# Side-chain replacements in a minibinder against a restriction-modification specificity subunit

The starting design was a helical minibinder of 93 residues that sat with its first and third helices against the target, specificity subunit S of a type I restriction-modification system from Methanosarcina horonobensis (possibly a single domain of it). All structures and binding changes described here were predicted by computation, not observed in experiments.

Target: MGEIPEGWGVKSISELADFVKGFSYKGSEKFTEPPSKVFVTLNNVYEGGGFKPEYAWIQSDRTKERHLVREGDLIILNTEQTKDRRLLGFPAIVYFPHNYRDETGVFSHHITKVTPFDDRYKNYLHFHLYFTQIETLSFYRIILAQSFGDWM

Starting design: SALEEIGDIGGDLLFSLDNFLNRADRAAASGEESEKIIKAYEELEKKYKKNLKKLEKLLKKVKDKKSKKEAEKFIEYVKKMYEQAKKRVEEHF

Folding the sequences together gives this model.
């Protein structure tokens, strides 16, 4: 689990969710076409956050259950060692191609899957991870109170 | 206070923008028809422009130098997020 940003409320994000790194794949396992599993990589996350539908595919007999990802999962692209942000990255909600929505995919080691301990935390986690770069703590607390009540 | 109003209005905009961006990204992945996303964007644009004017007006009422700078950074972030929504529409719809 990465470091918690300074000034983020009274709770650590490690108290709200499980953080799992993705699959360390071999180049020979990655493909540009189906029928392999959808492979969520760094190319699927916009700079600043959000999901980009530029898909790759993976075929491997080495994947484990922890490497699996589904439509709707919250993920973070681990930043490329940008100085002050290497432990937090850009979040996205995973969206699969239409024909694959009910299937599992695999996510790469550049991606961290965030699994909230409670489904009620998902929107808060997504919002917080999206806006971790806001330096105006006073406004951040007002936004959280407006959106999540006294939970924070 | 002017700062609290800036937070309320700006926060509401950020959540509207976040909701739109998630919908747009899902639609781009699934191939949803552009007409629905374009209509949602037009509603978002109207809300954004109206509330941005309110935010800029409120910003003038903030007297404390430090608080004003903080409010300016917050409003600038709202603007950046809107530009991401606009780009989504231009690129995918």
């Amino acid at each position: 689990m990465g470091e918690i940003p300074e000034g983020w409320g009274v709770k650590s994000i490690s108290e709200l969710a499980d953080f799992v790194k993705g699959f360390s794949y071999k180049g020979s396992e990655k493909f540009t076409e189906p029928p392999s599993k959808v492979f969520v990589t760094l190319n699927n996350v916009y700079e600043g956050g959000g999901f980009k539908p530029e898909y790759a595919w993976i075929q491997s007999d080495r994947t484990k259950e922890r490497h699996l990802v589904r439509e709707g999962d919250l993920i973070i692209l681990n930043t490329e060692q940008t100085k002050d942000r290497r432990l937090l990255g850009f979040p996205a909600i995973v969206y699969f191609p239409h024909n694959y929505r009910d299937e599992t995919g695999v996510f790469s080691h550049h991606i961290t899957k965030v699994t909230p301990f409670d489904d009620r935390y998902k929107n808060y986690l997504h919002f917080h991870l999206y806006f971790t770069q806001i330096e105006t703590l006073s406004f951040y607390r007002i936004i959280l109170a407006q959106s999540f009540g006294d939970w924070m | 206070s002017a700062l609290e109003e800036i937070g309320d209005i700006g926060g509401d905009l950020l959540f509207s923008l976040d909701n739109f961006l998630n919908r747009a990204d899902r639609a781009a992945a699934s191939g949803e028809e552009s007409e629905k996303i374009i209509k949602a964007y037009e509603e978002l644009e109207k809300k954004y422009k109206k509330n941005l004017k309110k935010l800029e007006k409120l910003l003038k009422k903030v007297k404390d130098k430090k608080s004003k700078k903080e409010a300016e950074k917050f409003i600038e972030y709202v603007k950046k997020m809107y530009e991401q929504a606009k780009k989504r529409v231009e690129e995918h719809f």

The binder's L14, F15, Y77 and M81 covered an aromatic patch formed by the target's F127, Y130 and F131. To one side, the binder's I6, A71 and F74 gathered around target F139. To the other, its D25, A29 and R88 met target loops carrying Y46, F51 and Y95. Each step was compared with the working design, the best found up to that point.

## L21Q

The binder's L21, in helix 1, only grazed target Y130. Replacing it with glutamine caused a large predicted loss in binding, and no reliable pose emerged. So light a contact hardly explains this, although the leucine may have supported the binder's own fold.

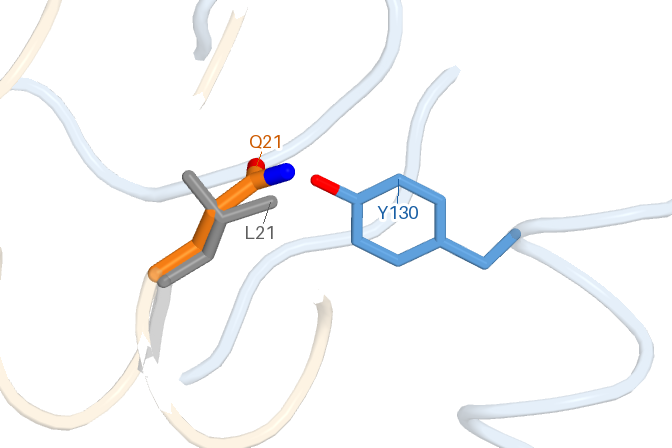
L21Q overlaid on the earlier design's pose near Y130, with the old side chain gray, the new one orange and target residues blue. Here and below, any dashes link polar atoms that lie close in one sampled model; a bond that most other predictions lack is treated as absent in the text.

## E70Q

In helix 3, E70 lay against target T136 and F139 and hydrogen-bonded to S138. With its amide counterpart, predicted binding was weaker. Q70 kept only the T136 contact, suggesting that the carboxylate was a better partner for the serine.

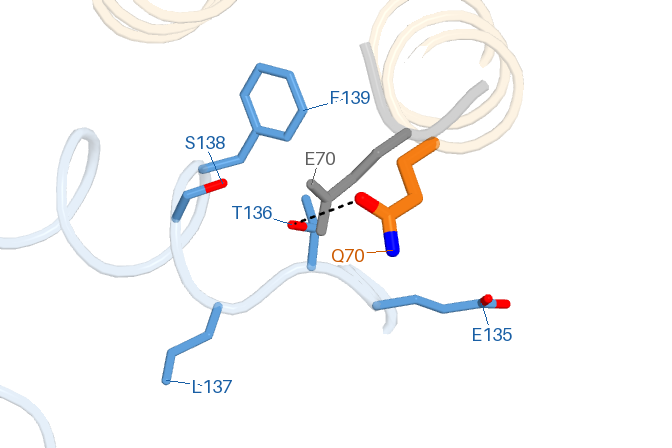
E70Q beside target residues E135 to F139.

## A29F

The small A29 of helix 1 rested on target Y95. Phenylalanine here was predicted to weaken binding sharply. The variant could not be placed with confidence, perhaps because a ring needed more room than this close approach allowed.

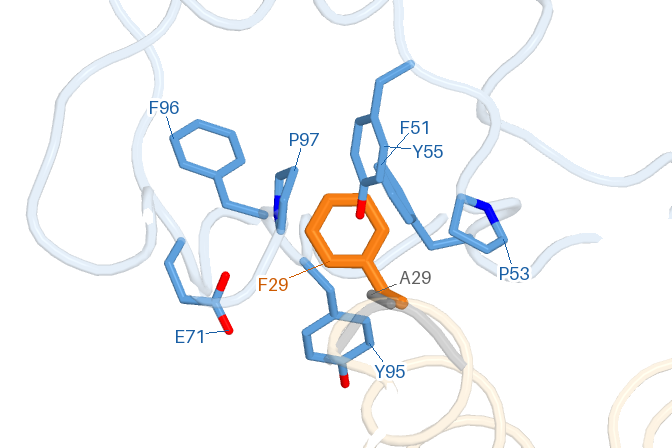
A29F overlaid on the earlier design's pose, near target F51, Y95 and their neighbours.

## Q84M

Q84, in helix 3, made only glancing contact with target E47, G48 and Y130. Methionine brought a large predicted gain and entered the working design. M84 settled on G48, where a flexible, nonpolar chain probably fitted the exposed backbone better than an amide did. Farther away, binder E70 and K73 gained contact with target L137, and E70 bonded to the S138 backbone, while K73 lost its salt bridge to target E135.

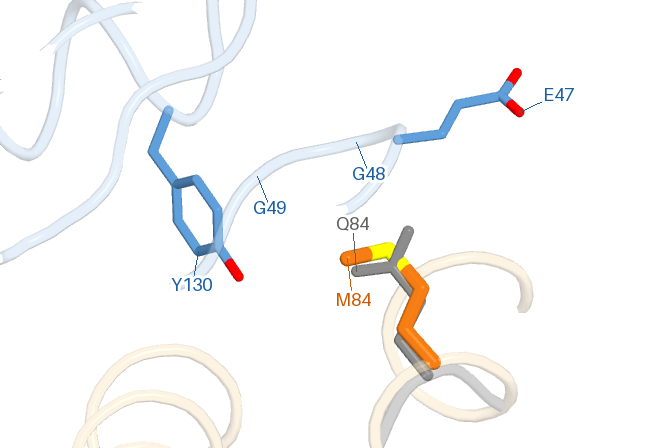
Q84M with target E47, G48, G49 and Y130.

## Y77L

Y77, in helix 3, lay against target F131, Q133 and I134 and hydrogen-bonded to the Y130 backbone. Predicted affinity was lower with leucine. L77 still reached F131 and I134 but lost the bond and the Q133 contact, and the recently gained contacts with L137 and the S138 backbone disappeared. Either the local or the distant losses could have contributed.

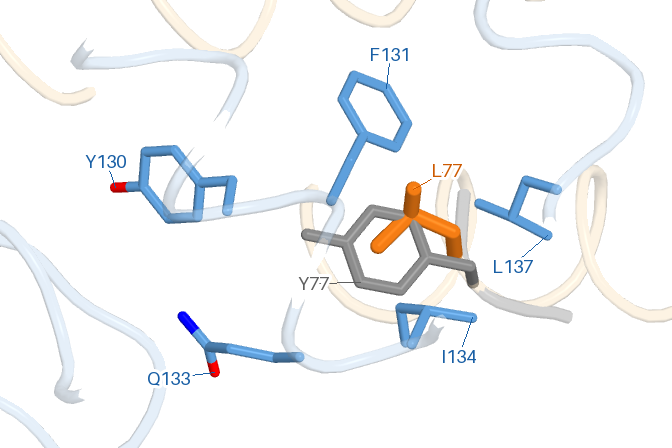
Y77L among target Y130, F131, Q133, I134 and L137.

## F74Y

F74, in helix 3, nestled among target I134, F139 and I143. Adding a hydroxyl was expected to reduce affinity greatly. Y74 lost I134, and the binder's contacts with L137 and the S138 backbone again gave way. The hydroxyl may have shifted the helix in this particular model.

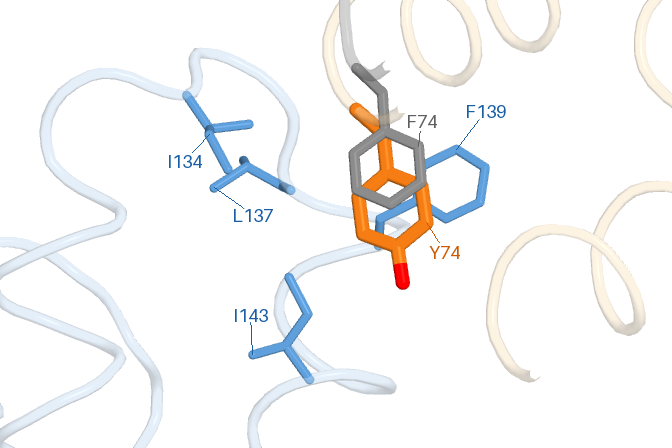
F74Y among target I134, L137, F139 and I143.

## D18F

D18, in helix 1, hydrogen-bonded to target H126 and touched Y130 and F131. Phenylalanine was predicted to strengthen binding and was carried forward alongside M84. Its ring contacted H126, F127, Y130 and F131, and binder E32 gained a hydrogen bond to target H98. Removing a charge from this aromatic patch plausibly outweighed the lost bond, since burying a carboxylate is costly.

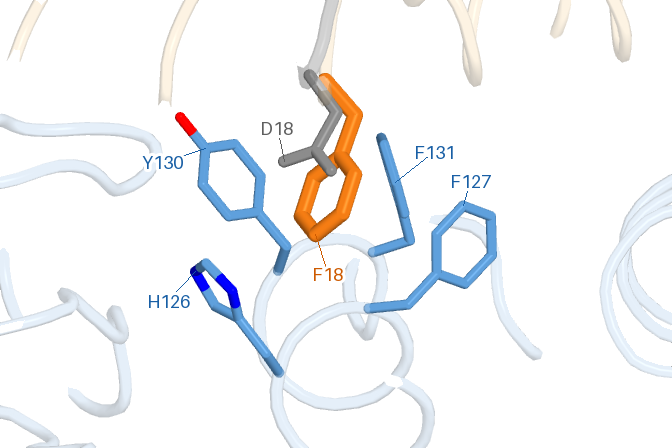
D18F against target H126, F127, Y130 and F131.

## R88Y

R88, late in helix 3, lay along target Y46 and hydrogen-bonded to the G49 backbone. With tyrosine, predicted binding was much weaker. The binder adopted a different pose, with Y88 on F127, Y130 and F131. Arginine's reach and hydrogen-bond donors may therefore have helped to fix the original orientation.

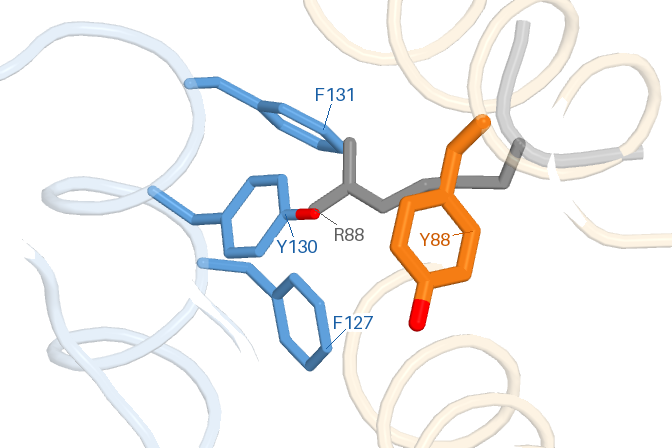
R88Y with target F127, Y130 and F131, the old binder overlaid on the new pose.

## M81Y

M81, in helix 3, covered target Y130 and F131. Tyrosine left predicted affinity essentially unchanged, and methionine was retained. Y81 preserved the packing and added hydrogen bonds to the G48 and Y130 backbones, which perhaps only repaid the cost of taking these polar groups out of water.

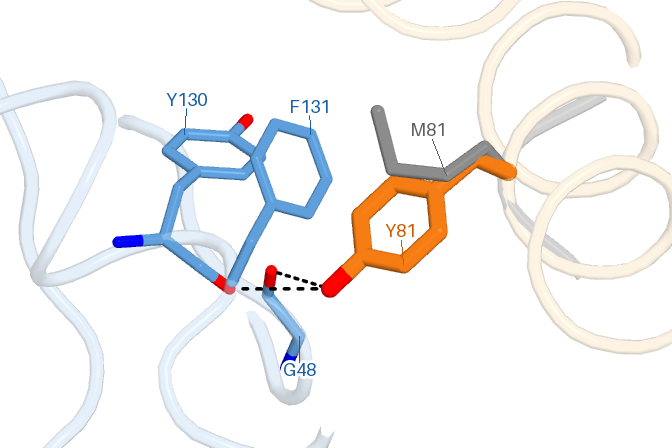
M81Y with target G48, Y130 and F131.

## Y77L with F18 present

Y77 still bonded to the target's Y130 backbone and touched F131, Q133 and I134 when leucine was tried again. This time predicted binding held about level, and tyrosine stayed. L77 made the same local contacts as before, but without the distant losses. The tyrosine's hydrogen bond thus appeared dispensable in this background.

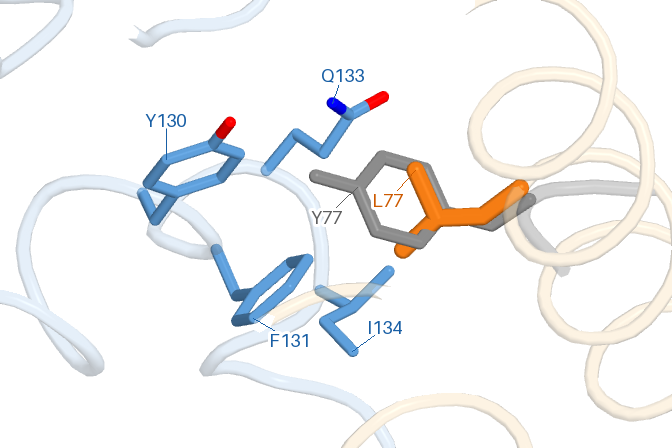
Y77L with target Y130, F131, Q133 and I134.

## K80S

K80, in helix 3, hydrogen-bonded to target Q133. Shortening it to serine made little difference to predicted affinity and was not adopted. S80 had no lasting contact with the target, so the lysine's bond probably contributed little, as is common where water competes.

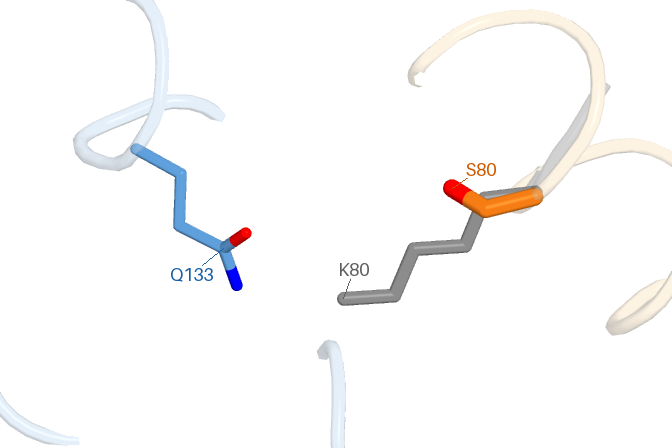
K80S near target Q133.

## D25V

D25, in helix 1, touched target G50, F51 and Y95 and hydrogen-bonded to the F51 backbone. Valine produced a large predicted loss. It kept the packing but could not form the bond, and binder contacts with target Q146, H98 and P53 also vanished. The aspartate seemed to anchor the loop in a way that packing alone could not.

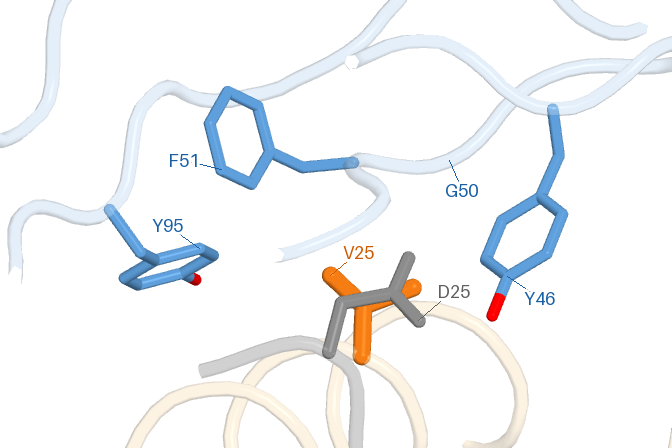
D25V with target Y46, G50, F51 and Y95.

## N22F

N22, in helix 1, brushed target Y95, H126 and Y130. Predicted affinity was far lower with phenylalanine. F22 reached I93 and H126, and binder L14 and F15 found new partners, but D25 came away from F51 and Y95. The bulky ring probably displaced the helix from its seat on the loops.

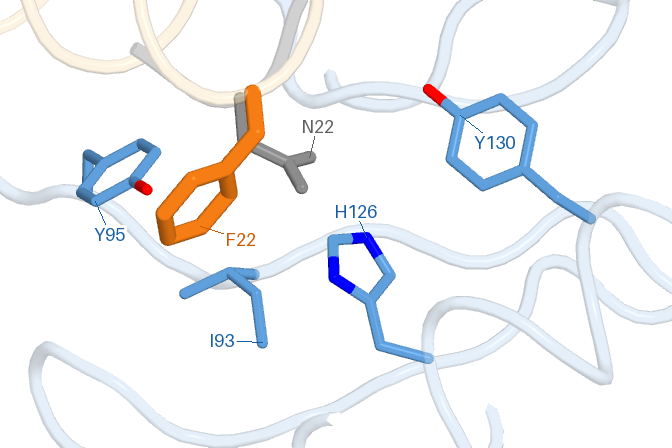
N22F among target I93, Y95, H126 and Y130.

## D25N

D25, still bonded to the target's F51 backbone and lying against G50 and Y95, was next replaced with asparagine. This was predicted to weaken binding. N25 touched only Y95, and binder R88 lost its bond to G49. Since neither valine nor a similarly shaped amide kept the F51 bond, the carboxylate itself appeared to matter.

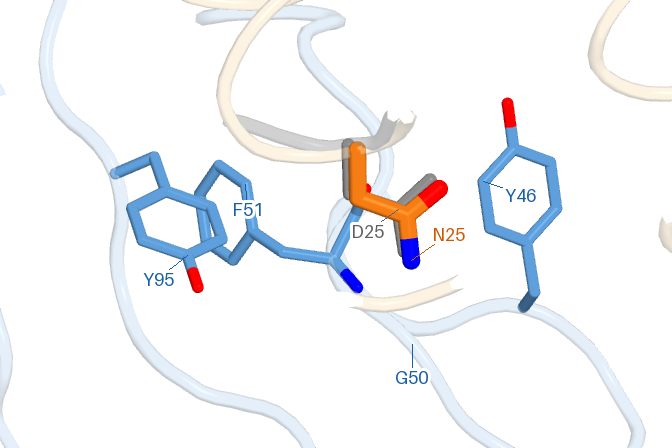
D25N with target Y46, G50, F51 and Y95.

## F18L

The binder's F18 spanned target H126, F127, Y130 and F131. With leucine, predicted binding was comparable, and phenylalanine remained. L18 touched only F127 and Y130, suggesting that the earlier gain owed more to nonpolar character than to a ring. Binder E70 also traded its L137 and S138 backbone contacts for T136, so their loss alone was unlikely to explain the earlier declines at positions 74 and 77.

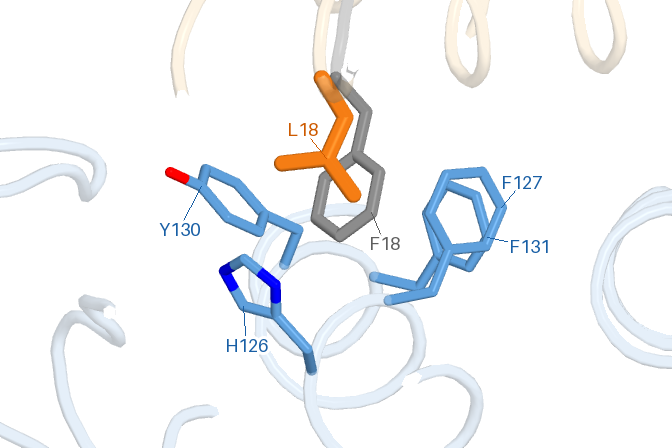
F18L against target H126, F127, Y130 and F131.

## I6Y

I6, early in helix 1, rested on target F139. Tyrosine gave no appreciable predicted gain or loss and was not kept. Y6 met the same residue while nearby contacts reshuffled, so the extra bulk apparently found little more to cover.

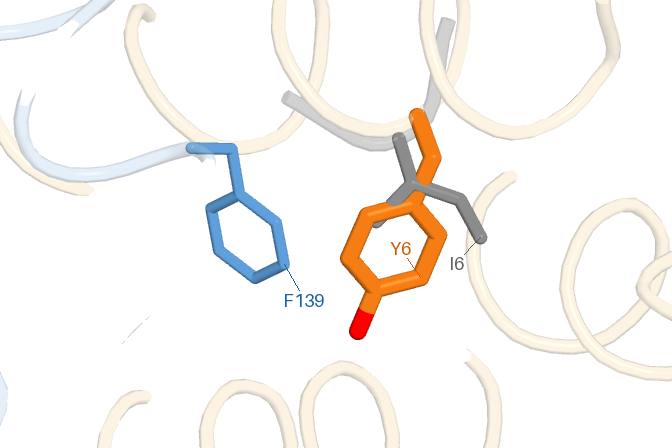
I6Y beside target F139.

## F74Y with F18 present

The binder's F74, still among target I134, F139 and I143, was again replaced with tyrosine. Predicted affinity was now about the same, and phenylalanine was retained. Y74 lost I134 as before, but the neighbouring contacts held. F18 may have steadied the pose, although the differing outcomes could also reflect variability in the predictions.

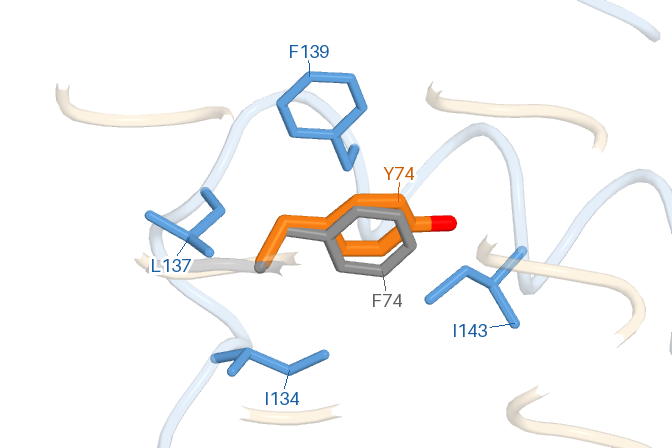
F74Y with target I134, L137, F139 and I143.

## What the predictions favor

The best design overall carried D18F/Q84M. Its interface was modelled with confidence, and its predicted binding was much stronger than that of the starting design.

Final design: SALEEIGDIGGDLLFSLFNFLNRADRAAASGEESEKIIKAYEELEKKYKKNLKKLEKLLKKVKDKKSKKEAEKFIEYVKKMYEMAKKRVEEHF

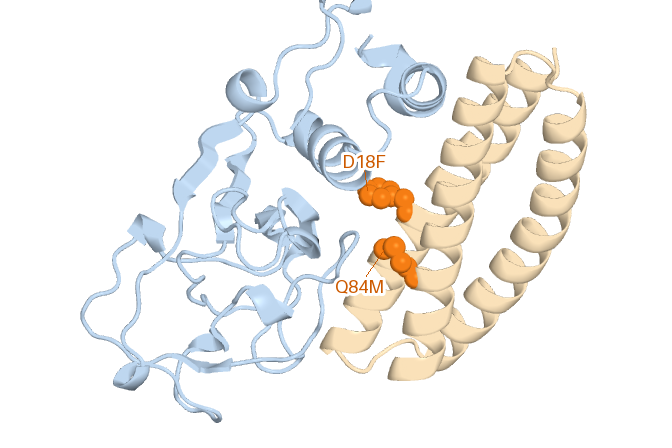
The final complex, with the target pale blue, the binder pale orange and the side chains that differ from the start as orange spheres.

The predictions favored nonpolar cover over the target's F127, Y130 and F131, with phenylalanine or leucine at binder position 18, and methionine at 84 against target G48 and Y130. Methionine or tyrosine served at 81. F74 and Y77 were the safer choices near target I134, since their alternatives were tolerated in only one background. Positions 6 and 80 accepted the replacements tried.

The favored polar anchors were aspartate at 25 for the target's F51 backbone, glutamate at 70 for S138, and arginine at 88 for Y46 and G49. The predictions argued against neutralizing those acids, placing bulky rings at 22, 29 or 88, and making L21 polar. Overall, this target appeared to want a nonpolar centre, charged hydrogen-bonding side chains at the flanks, and small residues where helix 1 passed close to Y95.